Designing a nanobody against a DUF739 domain-containing protein from Selenomonas

The target is a DUF739 domain-containing protein from Selenomonas: MGAQFNYNKLKGRIVEKLGSQTALATQMGISAITLTQKLKGRVAFKNDEILHMSRILDIPSNDIPVYFFCNED

The starting nanobody, numbered sequentially along its chain: QVQLQESGGGLVQPGGSLRLSCAASGTNFRLRAAGWYRQAPGKERELVASINSRGKTLYAESVEGRFTISRDNVKNTLYLQMNSLKPEDTAMYYCRDLRRDSWGQGTQVTVSS

The two are predicted to dock like this:
């Protein structure tokens, strides 16, 4: 099994609000490749990145863990 | 059937400490990605702290440095250590299983002089 990060809900929100992952990467000031690696779970999101992404995506603070902390076991 | 049970709330003076527990039960139920939330009278429920399956934590700014979330996988129990309590921490505290999006019943914490 290995560790698998399920960011499907986050990916859906990115498309809904911004239309693409590339658009999010631009607003975060990181490369599209870096964002892709984070969304695959190969590179962790830093806590300040989580908060910044949440503001960009209009994610209420109560829902942050659902988007970023809900992983497959 | 309720599978999350909070405990450890109570009345405490400012500056005091409490440790909340959330016991998860069920034959095939393991608490992994989880969080603590609170709701004060007249306010919306807010995130206090969360922990993912690998142990990464996230805290609300208002509690960072004072509260510590932890999980005991053997006991299938989530904890919230609350130190340096303030009257604004008064609230009903809820445990949430993030994967199943299920909640406990809540435990009341009251901080008053």

Every structure here is computed, and every verdict on binding comes from a prediction of the interface, not from a measurement.

1. What happens with N28->L + R32->Y in the nanobody's CDR1 and R54->K + L58->Y in its CDR2? The old residues have no dependable contacts, since the starting design cannot be placed on the target with confidence. By the model, the variant is less likely to bind, so the start remains the running best. Its placement is also uncertain, leaving no contacts to explain the result.

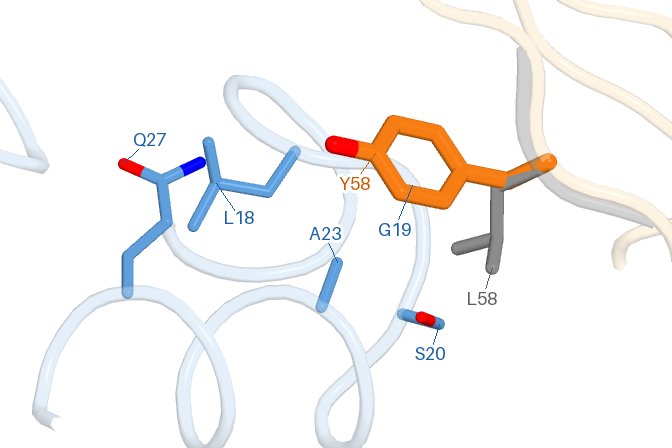
L58->Y with the old binder laid onto the new pose, showing the old side chain in gray, the new one in orange, and target residues including L18, S20 and Q27 in blue. The close-ups each come from a single predicted structure, whose polar contacts are dashed; the text counts only contacts that most of the models share.

2. What does K56->Q do alone, in CDR2, where the lysine has no known partner? This design is more likely to bind, by the model, and becomes the running best. Q56 hydrogen-bonds to the target's N47 and the backbone of its F45, and rests against its F69. An amide can both donate and accept hydrogen bonds, whereas lysine only donates, which may help settle the loop here.

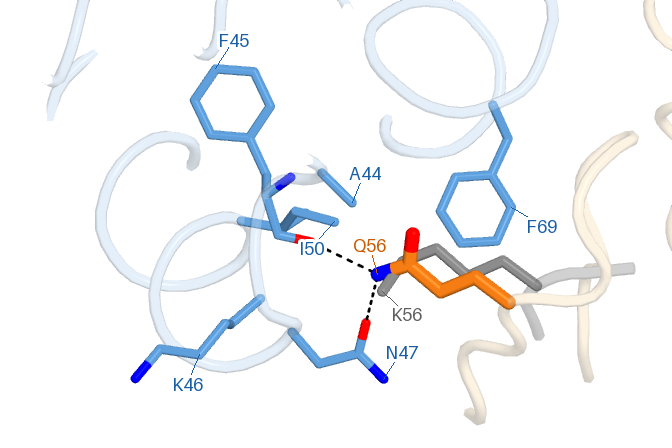
K56->Q with target residues including F45, N47 and F69.

3. How about R99->V in CDR3, where the arginine lies against the target's D73? The model finds it about as likely to bind, and the running best keeps R99. Valine only grazes the target's C70, so the D73 contact seems to contribute little at this stage.

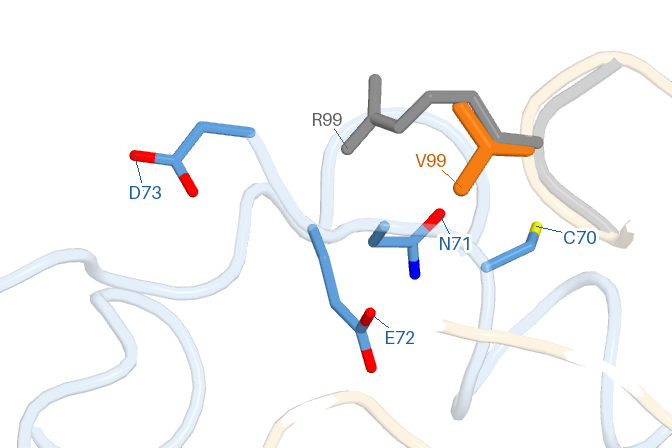
R99->V with target residues C70 to D73.

4. What comes of I51->L + R54->K + Q56->M + L58->M, all in CDR2? I51 brushes the target's F69, and R54 touches target F5 and bonds to the G41 backbone. Q56 holds the target's F45, N47 and F69, while L58 meets its N47, I64 and F69. The result is far less likely to bind, by the model, and is dropped. No reliable placement survives. Methionine cannot reproduce glutamine's hydrogen bonds, but any of the swaps could be responsible.

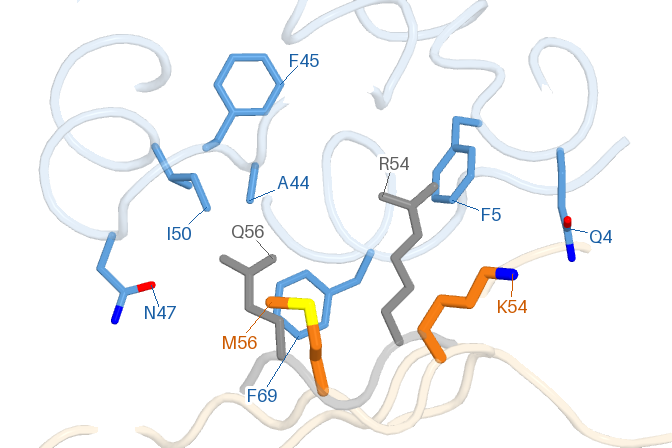
R54->K + Q56->M with target residues including F5, F45, N47 and F69.

5. What about T57->I, at a CDR2 residue whose backbone hydrogen-bonds to the target's N47? By the model, the chance of binding is essentially unchanged, and T57 stays. Isoleucine makes the same bond, probably because it depends on the main chain that both residues share.

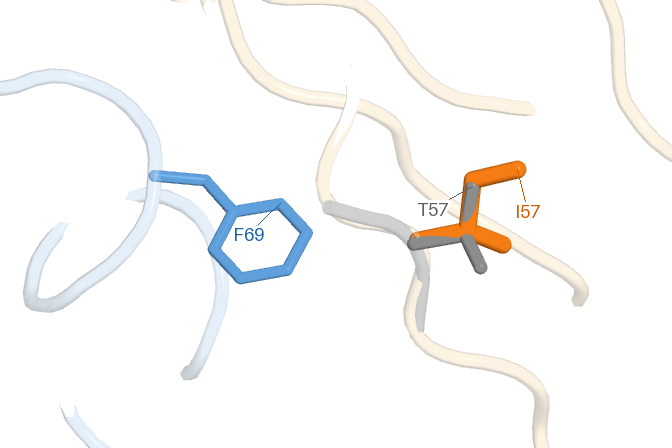
T57->I with target residue F69.

6. How does L58->W fare, given that the leucine sits against the target's N47, I64 and F69? The model makes it far less likely to bind, and it is set aside. The nanobody no longer has a well-defined position on the target. Both side chains are hydrophobic, so the likely trouble is fitting a broad, rigid indole into leucine's space.

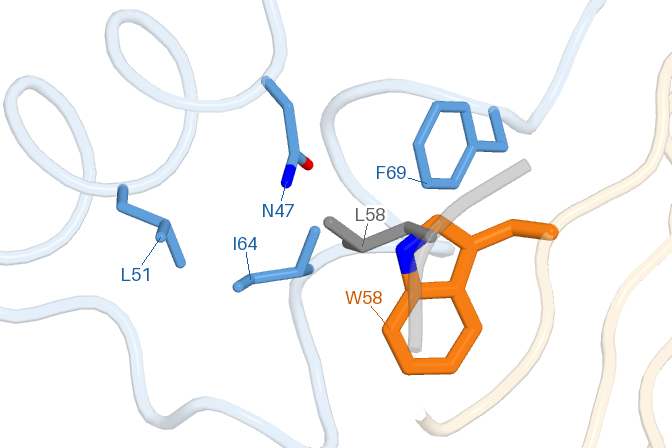
L58->W with target residues N47, L51, I64 and F69.

7. What follows from S50->L + R54->K + L58->R in CDR2 and L98->F in CDR3? On the target, S50 touches P65 and F69, R54 reaches F5 and the G41 backbone, L58 meets N47, I64 and F69, and L98 touches P65 and C70. This combination is less likely to bind, by the model, and is not kept. L50 retains serine's partners, but K54 moves to target Q4, R58 keeps only F69, and F98 trades P65 for V66. The binder's Q56 loses its hydrogen bonds, which may outweigh a new salt bridge from binder R96 to target D63. No single swap can be blamed.

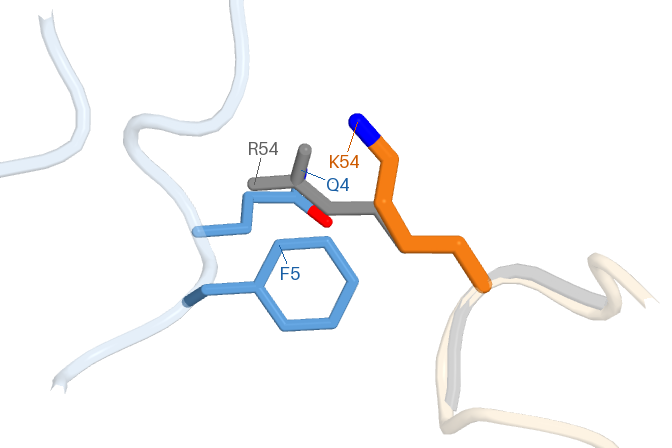
R54->K with target residues Q4 and F5, the old binder laid onto the new pose.

8. What is the effect of R32->N, at a CDR1 position with no steady hold on the target? By the model, the design is far more likely to bind, and it takes over as the running best. N32 has no steady contact either. However, the binder's A33 now meets target F69, and its R54 switches from the target's G41 backbone to that of R42. Removing a long, charged side chain may let the loops settle better, though the contacts do not directly explain the gain.

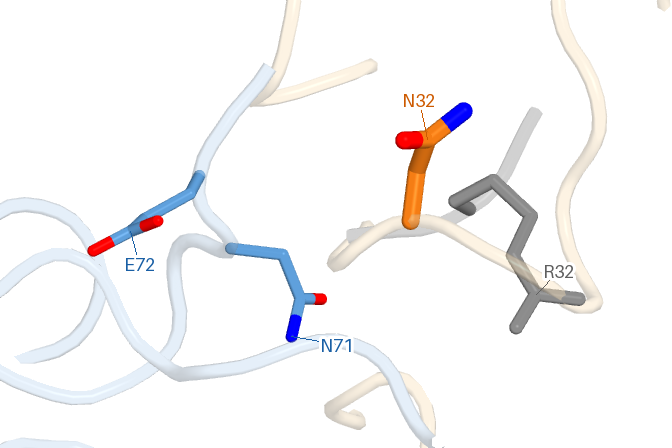
R32->N with target residues N71 and E72.

9. Where does F29->S + S53->V + T57->S + D101->N lead? F29 in CDR1 and D101 in CDR3 have no lasting target contacts. In CDR2, S53 hydrogen-bonds to the target's N71, and the T57 backbone to its N47. The design is far more likely to bind, by the model, and all four swaps enter the running best. V53 lies against target M1, S57 keeps the backbone bond, and S29 and N101 still have no steady partner. The binder's N32 now touches M1 and bonds to the N71 backbone, and its A33 gains target C70, though L58 loses target I64. A closer fit around both ends of the target chain may explain the gain, but the credit belongs to the group.

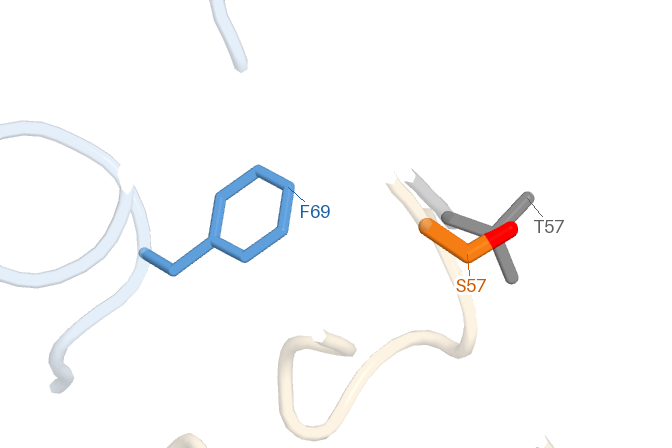
T57->S with target residue F69.

10. What does I51->L do by itself, at a CDR2 residue that only brushes the target's F69? The model rates it far less likely to bind, so I51 stays. Leucine brushes F69 too, but the binder's N32 loses target M1 and its bond to N71, and A33 loses F69. New contacts, including a salt bridge from binder R99 to target E72, apparently do not compensate. Isoleucine's branching near the backbone may support the loop shape that positions other residues.

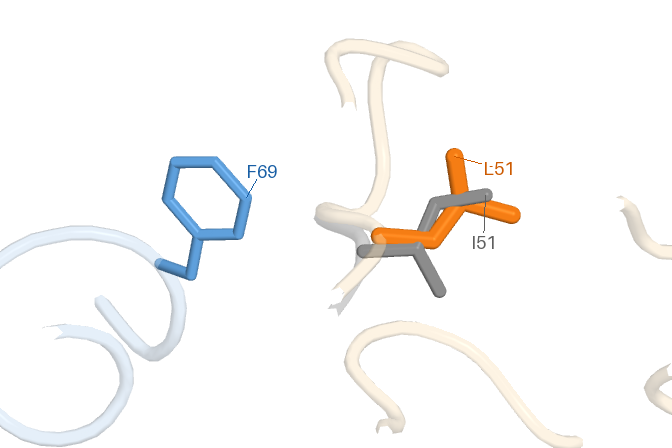
I51->L with target residue F69.

11. And L58->G, where the leucine now rests on the target's N47 and F69? This variant is far less likely to bind, by the model, and is discarded. Its position on the target becomes uncertain. Glycine removes the side chain and loosens the backbone, probably leaving a gap beside F69.

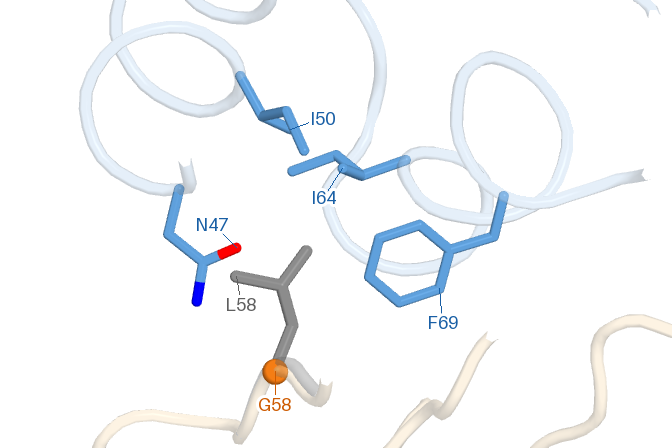
L58->G with target residues N47, I50, I64 and F69, the variant laid onto the earlier design's pose.

12. What do Q56->N + S57->T + L98->I + R99->K do together? In CDR2, Q56 bonds to the target's F45 and N47 and touches F69, while the S57 backbone bonds to N47. In CDR3, L98 touches target P65, and R99 touches C70 and forms a salt bridge with D73. By the model, the variant is far less likely to bind, and the running best stands. N56 and T57 make only glancing contacts, K99 loses the salt bridge, and I98 adds target V66 and C70. The binder's N32 also lets go of M1 and N71. Asparagine may be too short for glutamine's bonds, although this step does not isolate it.

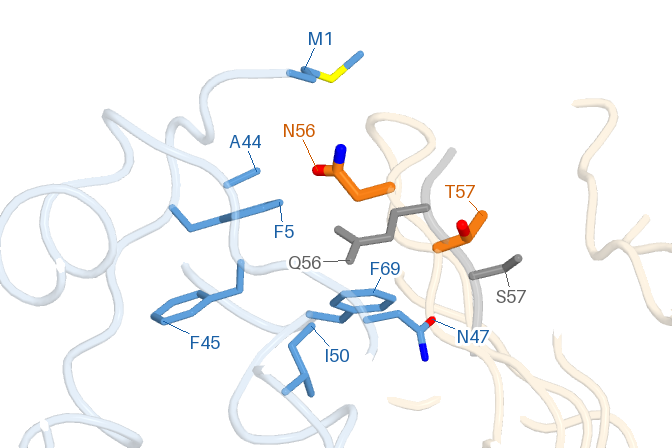
Q56->N + S57->T with target residues including F5, F45, N47 and F69.

13. What of L58->V, again replacing the leucine that meets the target's N47 and F69? The model judges it far less likely to bind, and L58 remains. Valine keeps F69 but trades N47 for target I50, while the binder's N32 loses M1 and N71 and its A33 loses C70. The shorter side chain seems to shift the whole nanobody. Taken with tryptophan and glycine, this suggests that the site needs leucine's size and shape.

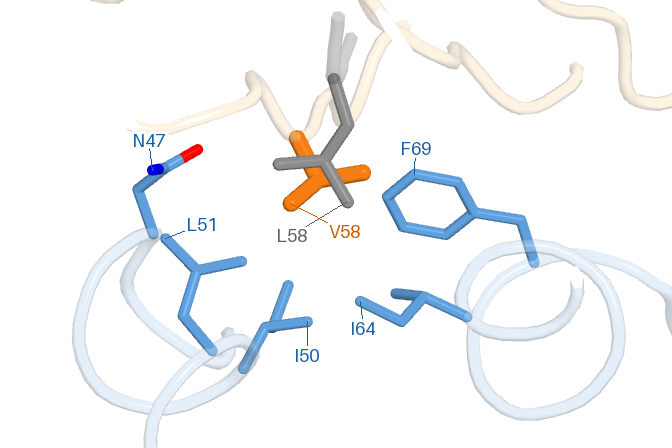
L58->V with target residues including N47, I50 and F69.

14. How does Q56->I turn out, where glutamine bonds to the target's F45 backbone and N47 and leans on F69? It is far less likely to bind, by the model, and is not carried forward. Isoleucine merely skims F69, its side chain cannot hydrogen-bond, and the binder's N32 again loses its partners. Since designs with lysine, methionine or asparagine here also trail their glutamine counterparts, both the amide and its reach probably matter.

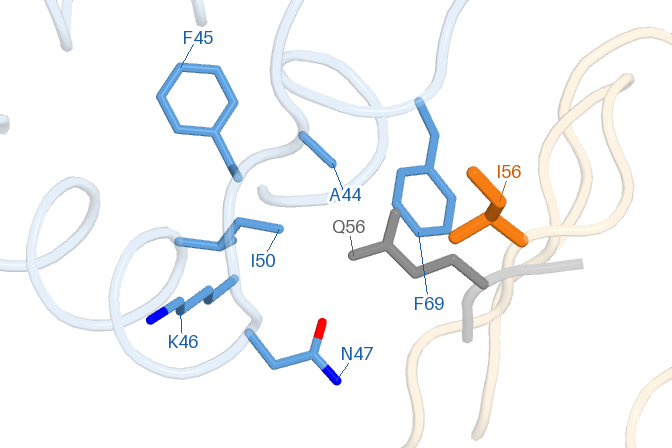
Q56->I with target residues including F45, N47 and F69.

15. What happens with R54->S, when this CDR2 arginine lies against the target's F5 and bonds to the backbone of its A3 and R42? By the model, the design is far less likely to bind, so R54 is retained. Serine finds no steady partner, and the binder's N32 loses target M1. Arginine's long arm and broad hydrogen-bonding tip probably bridge separate stretches of target backbone in a way serine cannot. Lysine appears only alongside other swaps, so its own effect is unknown.

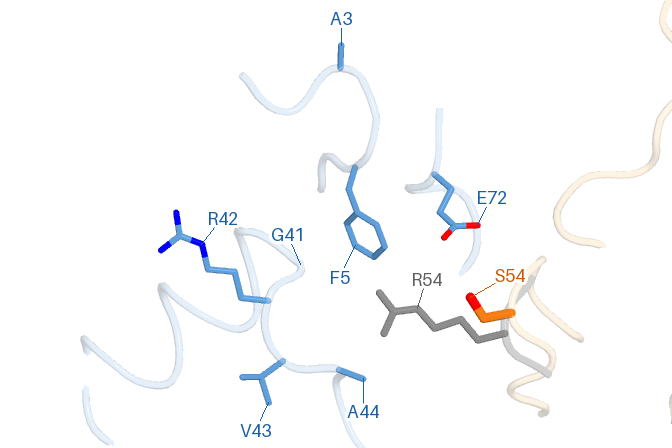
R54->S with target residues including A3, F5, G41 and R42.

16. What does N52->R bring to CDR2, where the asparagine sits against the target's F5 and F69? The model finds it far less likely to bind, and the running best is unchanged. Arginine keeps F69, hydrogen-bonds to target N71 and forms a salt bridge with E72. Yet it gives up F5, and the binder's N32 loses M1 and its own bond to N71. The larger residue probably displaces a better arrangement, so attractive new bonds need not improve the whole interface.

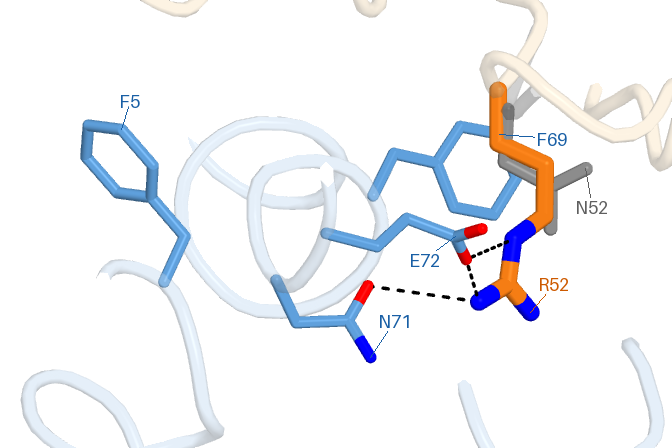
N52->R with target residues F5, F69, N71 and E72.

The best design overall comes from step 9 and carries F29->S + R32->N + S53->V + K56->Q + T57->S + D101->N. By the model, it is far more likely to bind than the start, and its interface is predicted with confidence.

Its sequence is: QVQLQESGGGLVQPGGSLRLSCAASGTNSRLNAAGWYRQAPGKERELVASINVRGQSLYAESVEGRFTISRDNVKNTLYLQMNSLKPEDTAMYYCRDLRRNSWGQGTQVTVSS

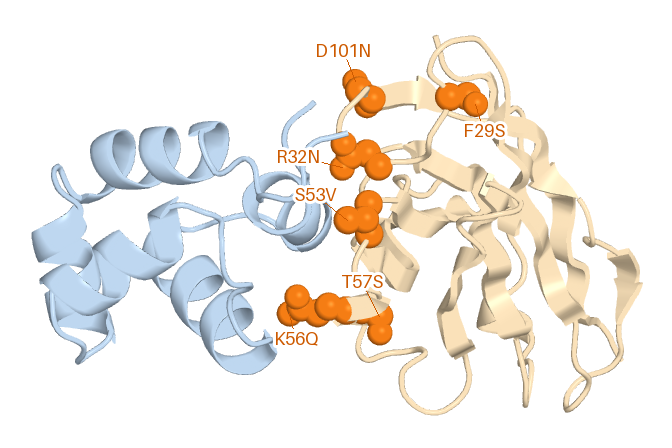
The whole final complex, with the target in pale blue, the binder in pale orange and the side chains that differ from the start as orange spheres.

What does this target want from a binder? The predictions favor an interface led by CDR2 and gathered around the target's F69. On the binder, they favor glutamine at 56 to bond with target F45 and N47, and leucine at 58 to fit against N47 and F69. They also favor arginine at 54 to reach the target's A3 and R42 backbone, compact asparagine at 52 against F5 and F69, and isoleucine at 51, apparently for support.

In CDR1, asparagine at 32 is preferred to arginine, and in the final design it joins binder R30 and V53 around the target's M1. The binder's framework residues Y37, R45 and L47 hold target N62, while S50 and L98 cover P65, though none of these is tested alone. Positions 57 and 99 each tolerate a hydrophobic swap in an earlier design.

The predictions argue against enlarging or shrinking binder L58, removing the amide at 56, shortening R54, or putting arginine at 52. Even an isomer at 51 is costly, and many of these unfavorable swaps share one warning sign: the binder's N32 loses its hold on the target's M1 and N71.